Client: My target is a helix-hairpin-helix domain-containing protein from an Ignavibacteria bacterium, possibly just one domain of it, and my binder is a nanobody.

Target sequence: MAASEDSLKSLKVIPAEDTNTELVFEVIDINTASKEQLTGLPGVGESTAEKIISYRNNNKFRKAEDIMNVKGIGKKKFGKMKNFIKTE

Starting nanobody: EVQLQESGGGLVQAGGSLRLSCAASGSSISDYMAGWYRQAPGKQREVVAVIDTDGNTLYVDSVKGRFTISRDNAKNTVYLQMNSLKPEDTAVYYCNVFDPKSRYDSEWGKGTLVTVSS

Computed backbone of the complex, before any changes:
């Protein structure tokens, strides 16, 4: 529960003087996101989320499109999630 | 400058449905992502659902299959259809529009209260 909150809450660079952080929506970092965060993505159930995690343990995603290297994620699924993910 | 007004909240029994509306004014929201968020008493505000400019959606697990976010760009409005409501869904619901590329994020409105009784 707590881990999924962090990945979805922050799309904003907060100015240095503003430390009162209310997290808003944050794009999901596919290299660090929890399984629960990944299952929030369109077309990603628990099985696909586990495959993403297994893949990244050996093959870091360098760009968002690299998620298509995961079995079960093709162009159609990537098109649906592309605006919700990042590799930072 | 985008100004947002949430409406459609109220008291509903568990298992019931509500449809929330988020009317935007000041500028068109067609180029922005939009989201619904909620804050229950004593809890942090959390994301509920997000919709991108192409209509693709993302939901938090606790509402997946029960809630549907949608948008009508011609009406400059974002919706949240909430079905199979549970007492745990009781919260103030807020909408927000944002563009991560330009770091735009709208100001929070007052929200709309949803109370789900058992």
């Amino acid at each position: 529960m707590a881990a999924s909150e962090d990945s979805l809450k922050s799309l904003k660079v907060i100015p240095a003087e503003d430390t009162n952080t209310e997290l808003v929506f944050e794009v999901i970092d596919i290299n660090t996101a929890s399984k629960e965060q990944l299952t929030g993505l369109p077309g990603v159930g628990e099985s696909t989320a586990e495959k993403i995690i297994s893949y990244r343990n050996n093959n870091k995603f360098r760009k968002a499109e690299d998620i298509m290297n995961v079995k079960g994620i093709g162009k159609k699924k990537f098109g649906k999630m592309k605006n919700f993910i990042k590799t930072e | 400058e985008v100004q947002l007004q949430e409406s459609g909240g109220g008291l509903v029994q568990a298992g019931g449905s509500l449809r929330l509306s988020c009317a935007a004014s000041g500028s068109s929201i067609s180029d922005y992502m939009a989201g619904w968020y909620r804050q229950a008493p004593g809890k942090q505000r959390e994301v509920v659902a997000v919709i991108d400019t192409d209509g693709n959606t993302l939901y938090v697990d606790s509402v997946k299959g029960r809630f549907t976010i949608s948008r009508d760009n011609a009406k400059n409005t974002v919706y949240l259809q909430m079905n199979s409501l549970k007492p745990e869904d009781t919260a103030v619901y807020y909408c927000n529009v944002f563009d991560p590329k330009s770091r735009y994020d709208s100001e929070w409105g007052k929200g709309t209260l949803v109370t789900v009784s058992s």

Which site are we discussing?

Consultant: It spans the target's stretch from Asn20 to Ile28, the helix end and loop around Gly40, and the helix bearing Lys80, Asn83 and Phe84. Numbering is sequential along each chain, with no antibody scheme. Every structure and binding outcome here is computed rather than measured.

Client: The starting nanobody is our first template. What does Y104L in CDR3 do?

Consultant: Predicted binding is essentially unchanged. Neither the Tyr104 nor the Leu104 version settles reliably on the target, so there are no trustworthy contacts to compare. The template stays.

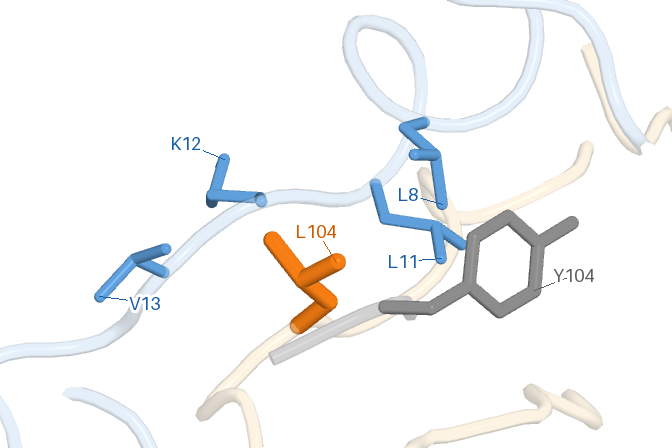
Y104L near target Leu8, Leu11, Lys12 and Val13, with the old side chain gray, the new one orange and target residues blue. Only one of the repeated predictions is pictured each time, with dashes for its possible hydrogen bonds; the discussion ignores those that don't recur across predictions.

Client: And L58F, in CDR2?

Consultant: This design is a better predicted binder and becomes the template. With Leu58 there is no dependable placement, whereas Phe58 nestles against target Phe25, Ile28, Gly40, Leu41 and Phe84. The larger, flat ring probably fills this hydrophobic patch well enough to anchor the nanobody.

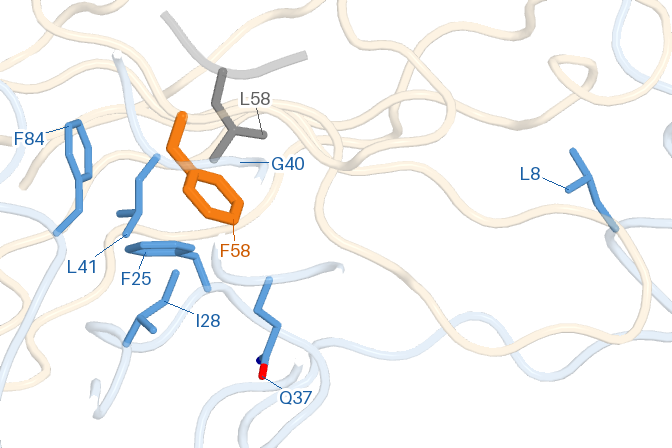
L58F with target Phe25, Ile28, Gly40, Leu41 and Phe84.

Client: What about R103Y in CDR3?

Consultant: The modelled interaction is about as strong as before, so we keep the template. Arg103 forms a salt bridge with target Glu26, while Tyr103, in a shifted pose, only grazes target Leu23, Phe25 and Val27. That salt bridge appears dispensable here.

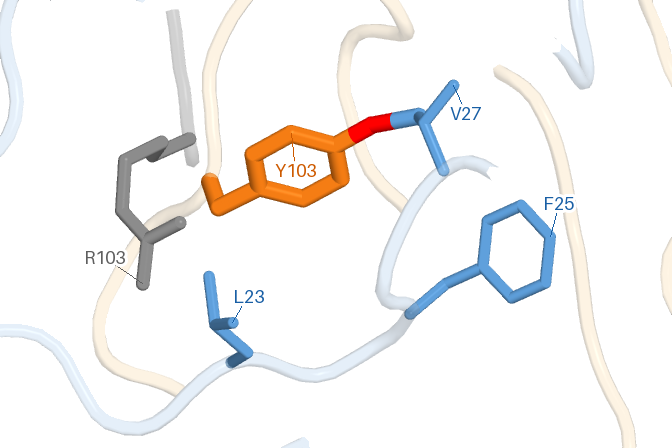
R103Y near target Leu23, Phe25 and Val27, with the old binder overlaid on the new pose.

Client: How does the pair F58Y/R103N fare?

Consultant: It is predicted to weaken binding greatly and is dropped. Phe58's hydrophobic packing and Arg103's salt bridge give way to an uncertain placement. Burying a hydroxyl at 58 could be costly, but the two swaps come together, so neither can take the blame alone.

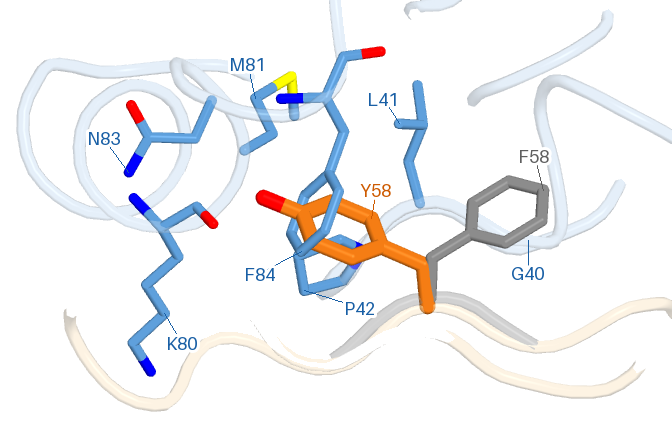
F58Y near target Gly40, Leu41, Pro42 and Phe84, overlaid on the earlier pose.

Client: What happens with D52H in CDR2?

Consultant: Predicted binding is much weaker, and Asp52 stays. The aspartate hydrogen-bonds to target Asn83 and rests against both it and Phe84. With histidine, no convincing complex emerges; its ring may be unable to reproduce the short carboxylate's fit.

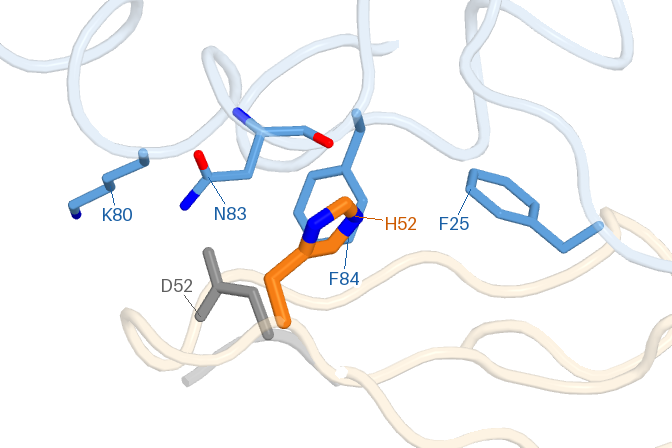
D52H near target Lys80, Asn83 and Phe84, overlaid on the earlier pose.

Client: And nearby, D54F?

Consultant: That is a far poorer predicted binder, so the template stands. Asp54 only brushes target Asn83, yet phenylalanine leaves the docking unresolved. So light a contact does not explain the loss, though aspartate might support the CDR2 turn.

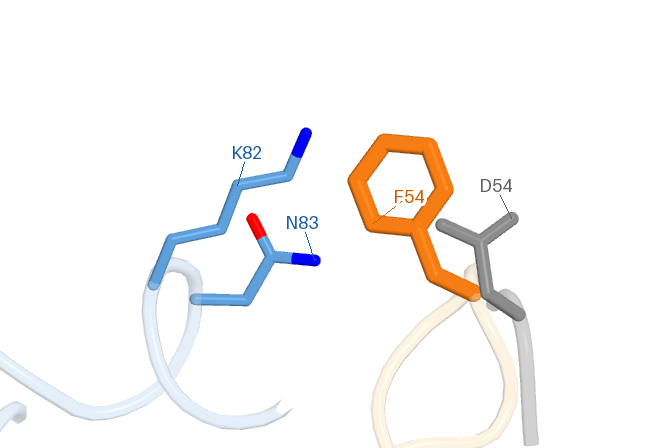
D54F near target Lys82 and Asn83, overlaid on the earlier pose.

Client: What does N56D do in the same loop?

Consultant: The modelled interaction gets much weaker, and we retain Asn56. It lies against target Lys80 and Phe84, while the aspartate version has no reliable placement. A neighbouring lysine might seem to invite an acid, but the added charge could be awkward beside Phe84 and the binder's own Asp52 and Asp54.

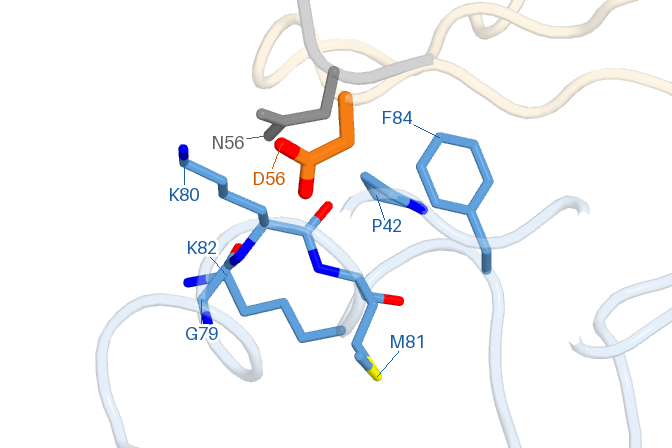
N56D near target Pro42, Lys80 and Phe84, overlaid on the earlier pose.

Client: How about D52W?

Consultant: This swap is predicted to weaken binding sharply and is set aside. Asp52's hydrogen bond to target Asn83 and its packing on Phe84 have no dependable replacement. Tryptophan lacks the accepting oxygens and may also crowd the helix.

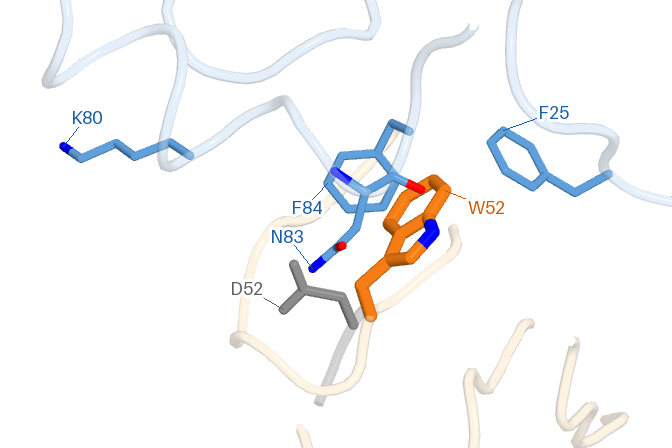
D52W near target Phe25, Asn83 and Phe84, overlaid on the earlier pose.

Client: And D52E/N56Y together?

Consultant: Predicted binding is far weaker, so neither carries forward. The template uses these positions to meet target Lys80, Asn83 and Phe84, and this design has no clear footing. Glutamate keeps the charge but reaches farther, and tyrosine adds bulk; either could be responsible.

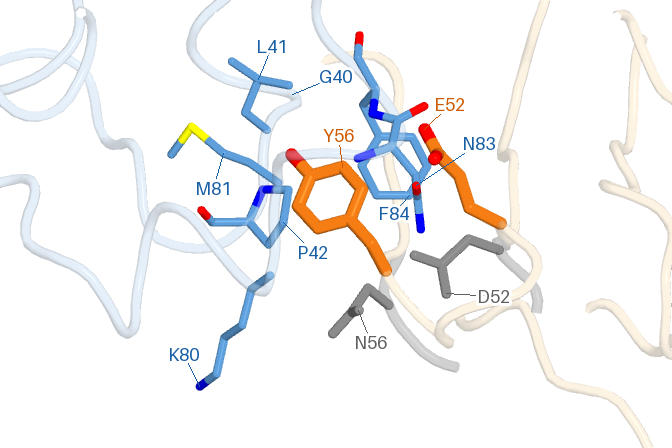
D52E/N56Y near target Pro42, Lys80, Asn83 and Phe84, overlaid on the earlier pose.

Client: Back in CDR3, what does R103P give?

Consultant: The modelled interaction gets stronger, making this the new template. Arg103's salt bridge to target Glu26 goes, and the pose shifts. Pro103 sits against target Leu23, and its backbone hydrogen-bonds to that of target Val24. The binder's Tyr37 also gains a hydrogen bond to the Val24 backbone, and its Tyr104 now leans on target Thr21 and Leu23. Proline's restricted backbone may hold CDR3 in a shape suited to this stretch.

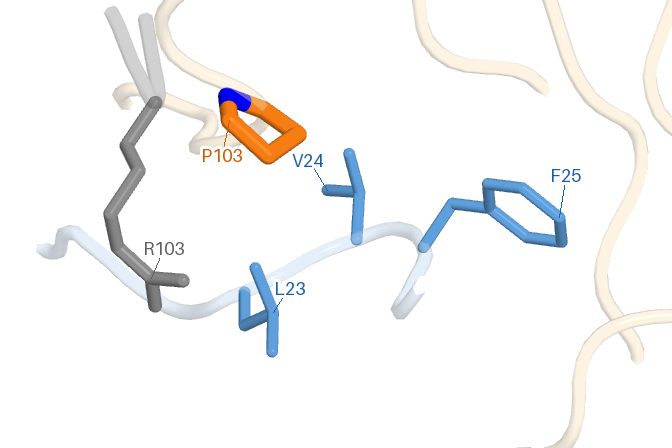
R103P with target Leu23, Val24 and Phe25, with the old binder overlaid on the new pose.

Client: What comes of Y59F/P103D?

Consultant: It is a much poorer predicted binder, and the template holds. Tyr59 and Pro103 make backbone hydrogen bonds to target Gly40 and Val24 respectively, but the new design cannot be placed with confidence. Phenylalanine could in principle keep a backbone bond, which casts suspicion on an acid replacing proline beside target Leu23. The pair does not settle that.

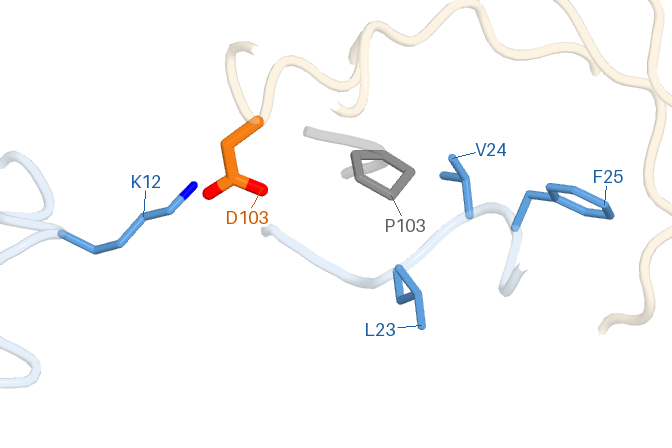
P103D near target Lys12, Leu23, Val24 and Phe25, overlaid on the earlier pose.

Client: And P103F by itself?

Consultant: Predicted binding is much weaker, so Pro103 remains. Its contacts with target Leu23 and Val24 give way to an unsettled complex. Tyrosine roughly matches arginine here, so aromatic rings are not necessarily excluded; more likely, proline offers a loop shape that hydrophobicity alone cannot supply.

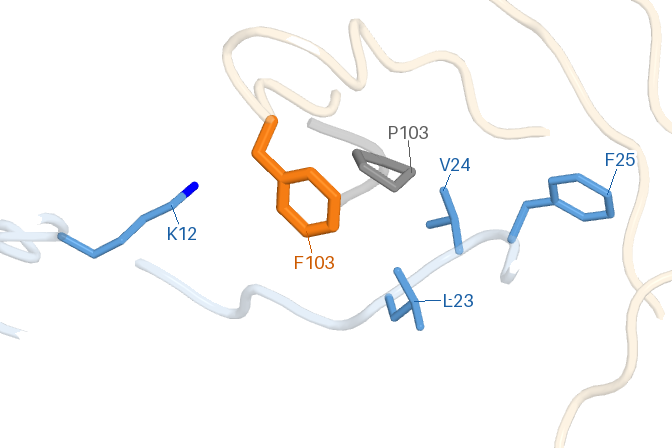
P103F near target Leu23, Val24 and Phe25, overlaid on the earlier pose.

Client: What about M33F/T57A, spanning CDR1 and CDR2?

Consultant: The pair is predicted to strengthen binding, and both swaps enter the template. Met33 packs against target Phe84, while Phe33 covers Asn83 as well. Thr57 skims target Gly40, Leu41, Pro42 and Phe84, and Ala57 does likewise except for Leu41.

The pose also moves. The binder's Tyr37 switches its hydrogen bond from the backbone of target Val24 to that of Phe25, Asp52 gains packing on target Asn83, and Tyr104 meets target Val24. Meanwhile, binder Asn56 and Lys64 lose their packing on target Phe84 and Thr39 respectively. Broader aromatic contact at 33 is a plausible cause, but credit belongs to the pair.

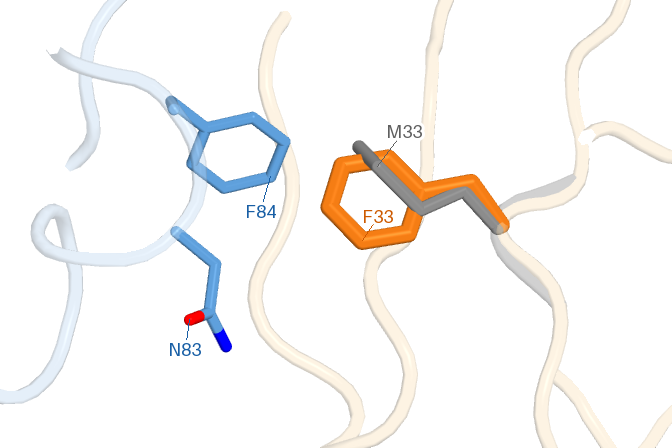
M33F with target Asn83 and Phe84, with the old binder overlaid on the new pose.

Client: How does D54Y do on this template?

Consultant: The modelled interaction gets far weaker, so Asp54 stays. It now hydrogen-bonds to target Asn83, whereas the tyrosine version finds no credible position. Together with the phenylalanine result, this suggests that the turn suits a small polar residue better than a large ring.

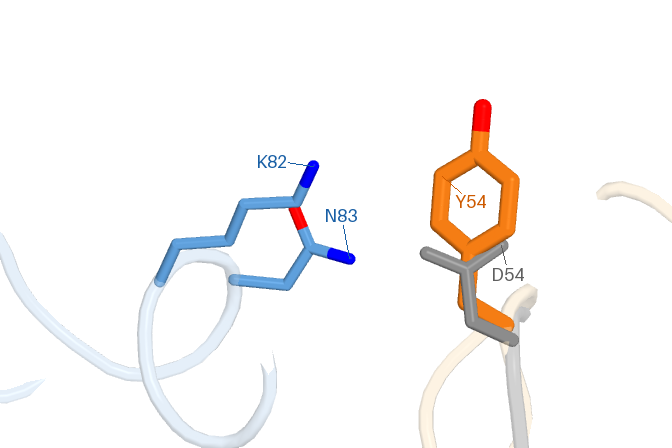
D54Y near target Lys82 and Asn83, overlaid on the earlier pose.

Client: What is the effect of F33D?

Consultant: This design is a far poorer predicted binder and is discarded. Phe33 covers target Asn83 and Phe84; with aspartate, the docking becomes uncertain. Both methionine and phenylalanine offer nonpolar surface to Phe84, which a short, charged side chain probably cannot replace.

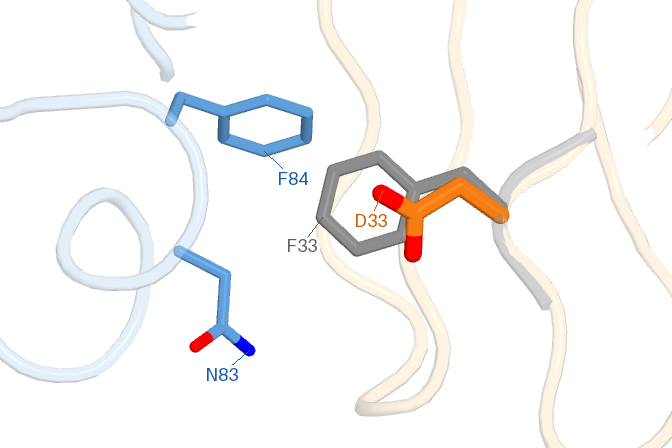
F33D near target Asn83 and Phe84, overlaid on the earlier pose.

Client: And Y104R?

Consultant: Predicted binding is stronger, and this becomes the template. Tyr104 touches target Val24 and hydrogen-bonds to Glu26, while Arg104 forms a salt bridge with Glu26. The charge pairing seems to outweigh the lost packing, restoring a kind of contact that Arg103 once provided.

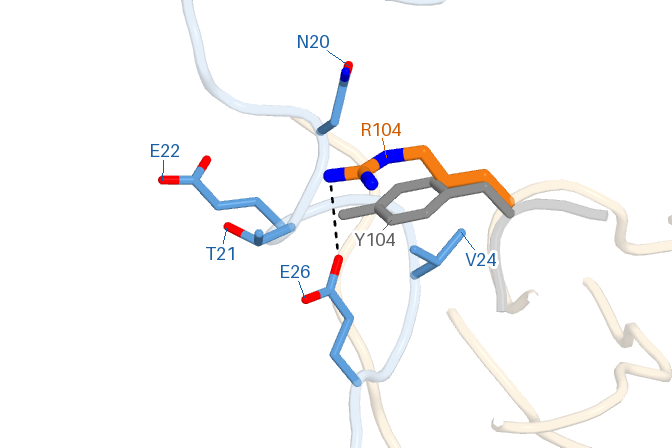
Y104R with target Glu22, Val24 and Glu26.

Client: What does D52L do?

Consultant: It is predicted to weaken binding severely, and the template is unchanged. Asp52's contacts with target Asn83 and Phe84 give way to an unreliable placement. Leucine is similarly branched but nonpolar, so together with histidine and tryptophan it suggests that the carboxylate matters as well as size.

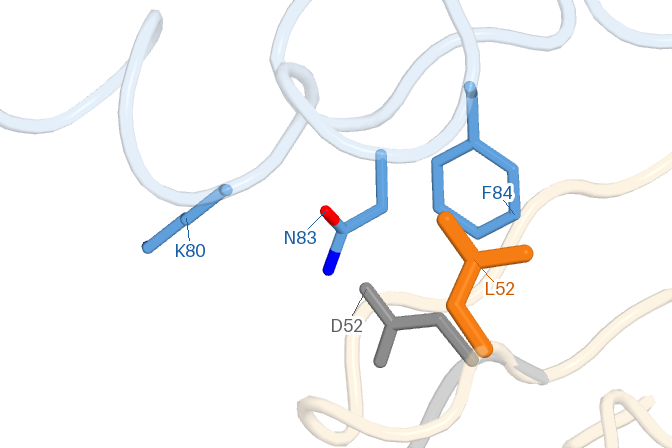
D52L near target Lys80, Asn83 and Phe84, overlaid on the earlier pose.

Client: Which design is best overall?

Consultant: The one carrying M33F/T57A/L58F/R103P/Y104R. It is a far better predicted binder than the start, with a confidently modelled interface.

Final nanobody: EVQLQESGGGLVQAGGSLRLSCAASGSSISDYFAGWYRQAPGKQREVVAVIDTDGNAFYVDSVKGRFTISRDNAKNTVYLQMNSLKPEDTAVYYCNVFDPKSPRDSEWGKGTLVTVSS

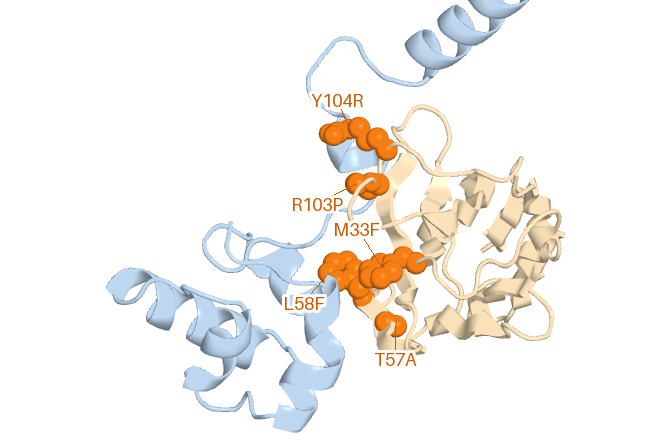
The whole final complex, with the target pale blue, the binder pale orange and side chains that differ from the start as orange spheres.

Client: So what does this target want from a binder?

Consultant: The predictions favor a hydrophobic centre with well-placed polar contacts around it. Binder Phe58 fills the patch formed by target Phe25, Ile28, Gly40, Leu41 and Phe84, and Phe33 covers target Asn83 and Phe84. Binder Val47, Val50 and Phe98 add packing on target Phe25, while Tyr37 and Trp108 meet target Val24.

At the edges, they favor the binder's short Asp52 and Asp54 hydrogen-bonding to target Asn83, neutral Asn56 against target Lys80, and positive Arg104 opposite target Glu26. Binder Tyr37 and Tyr59 bond to the target's backbone at Phe25 and Gly40, Asp61 bonds to target Thr39, and Lys64 reaches the backbone of target Thr39 and Val44. Proline is preferred at 103, probably for loop shape, as it is not among the final design's main contacts.

They argue against bulky or nonpolar replacements at 52, aromatic rings at 54, acids at 33 or 56, and giving up Pro103 for phenylalanine. Tyrosine at 58 or 56, glutamate at 52, phenylalanine at 59, and asparagine or aspartate at 103 appear only in pairs with weaker predicted binding, so their individual effects remain uncertain.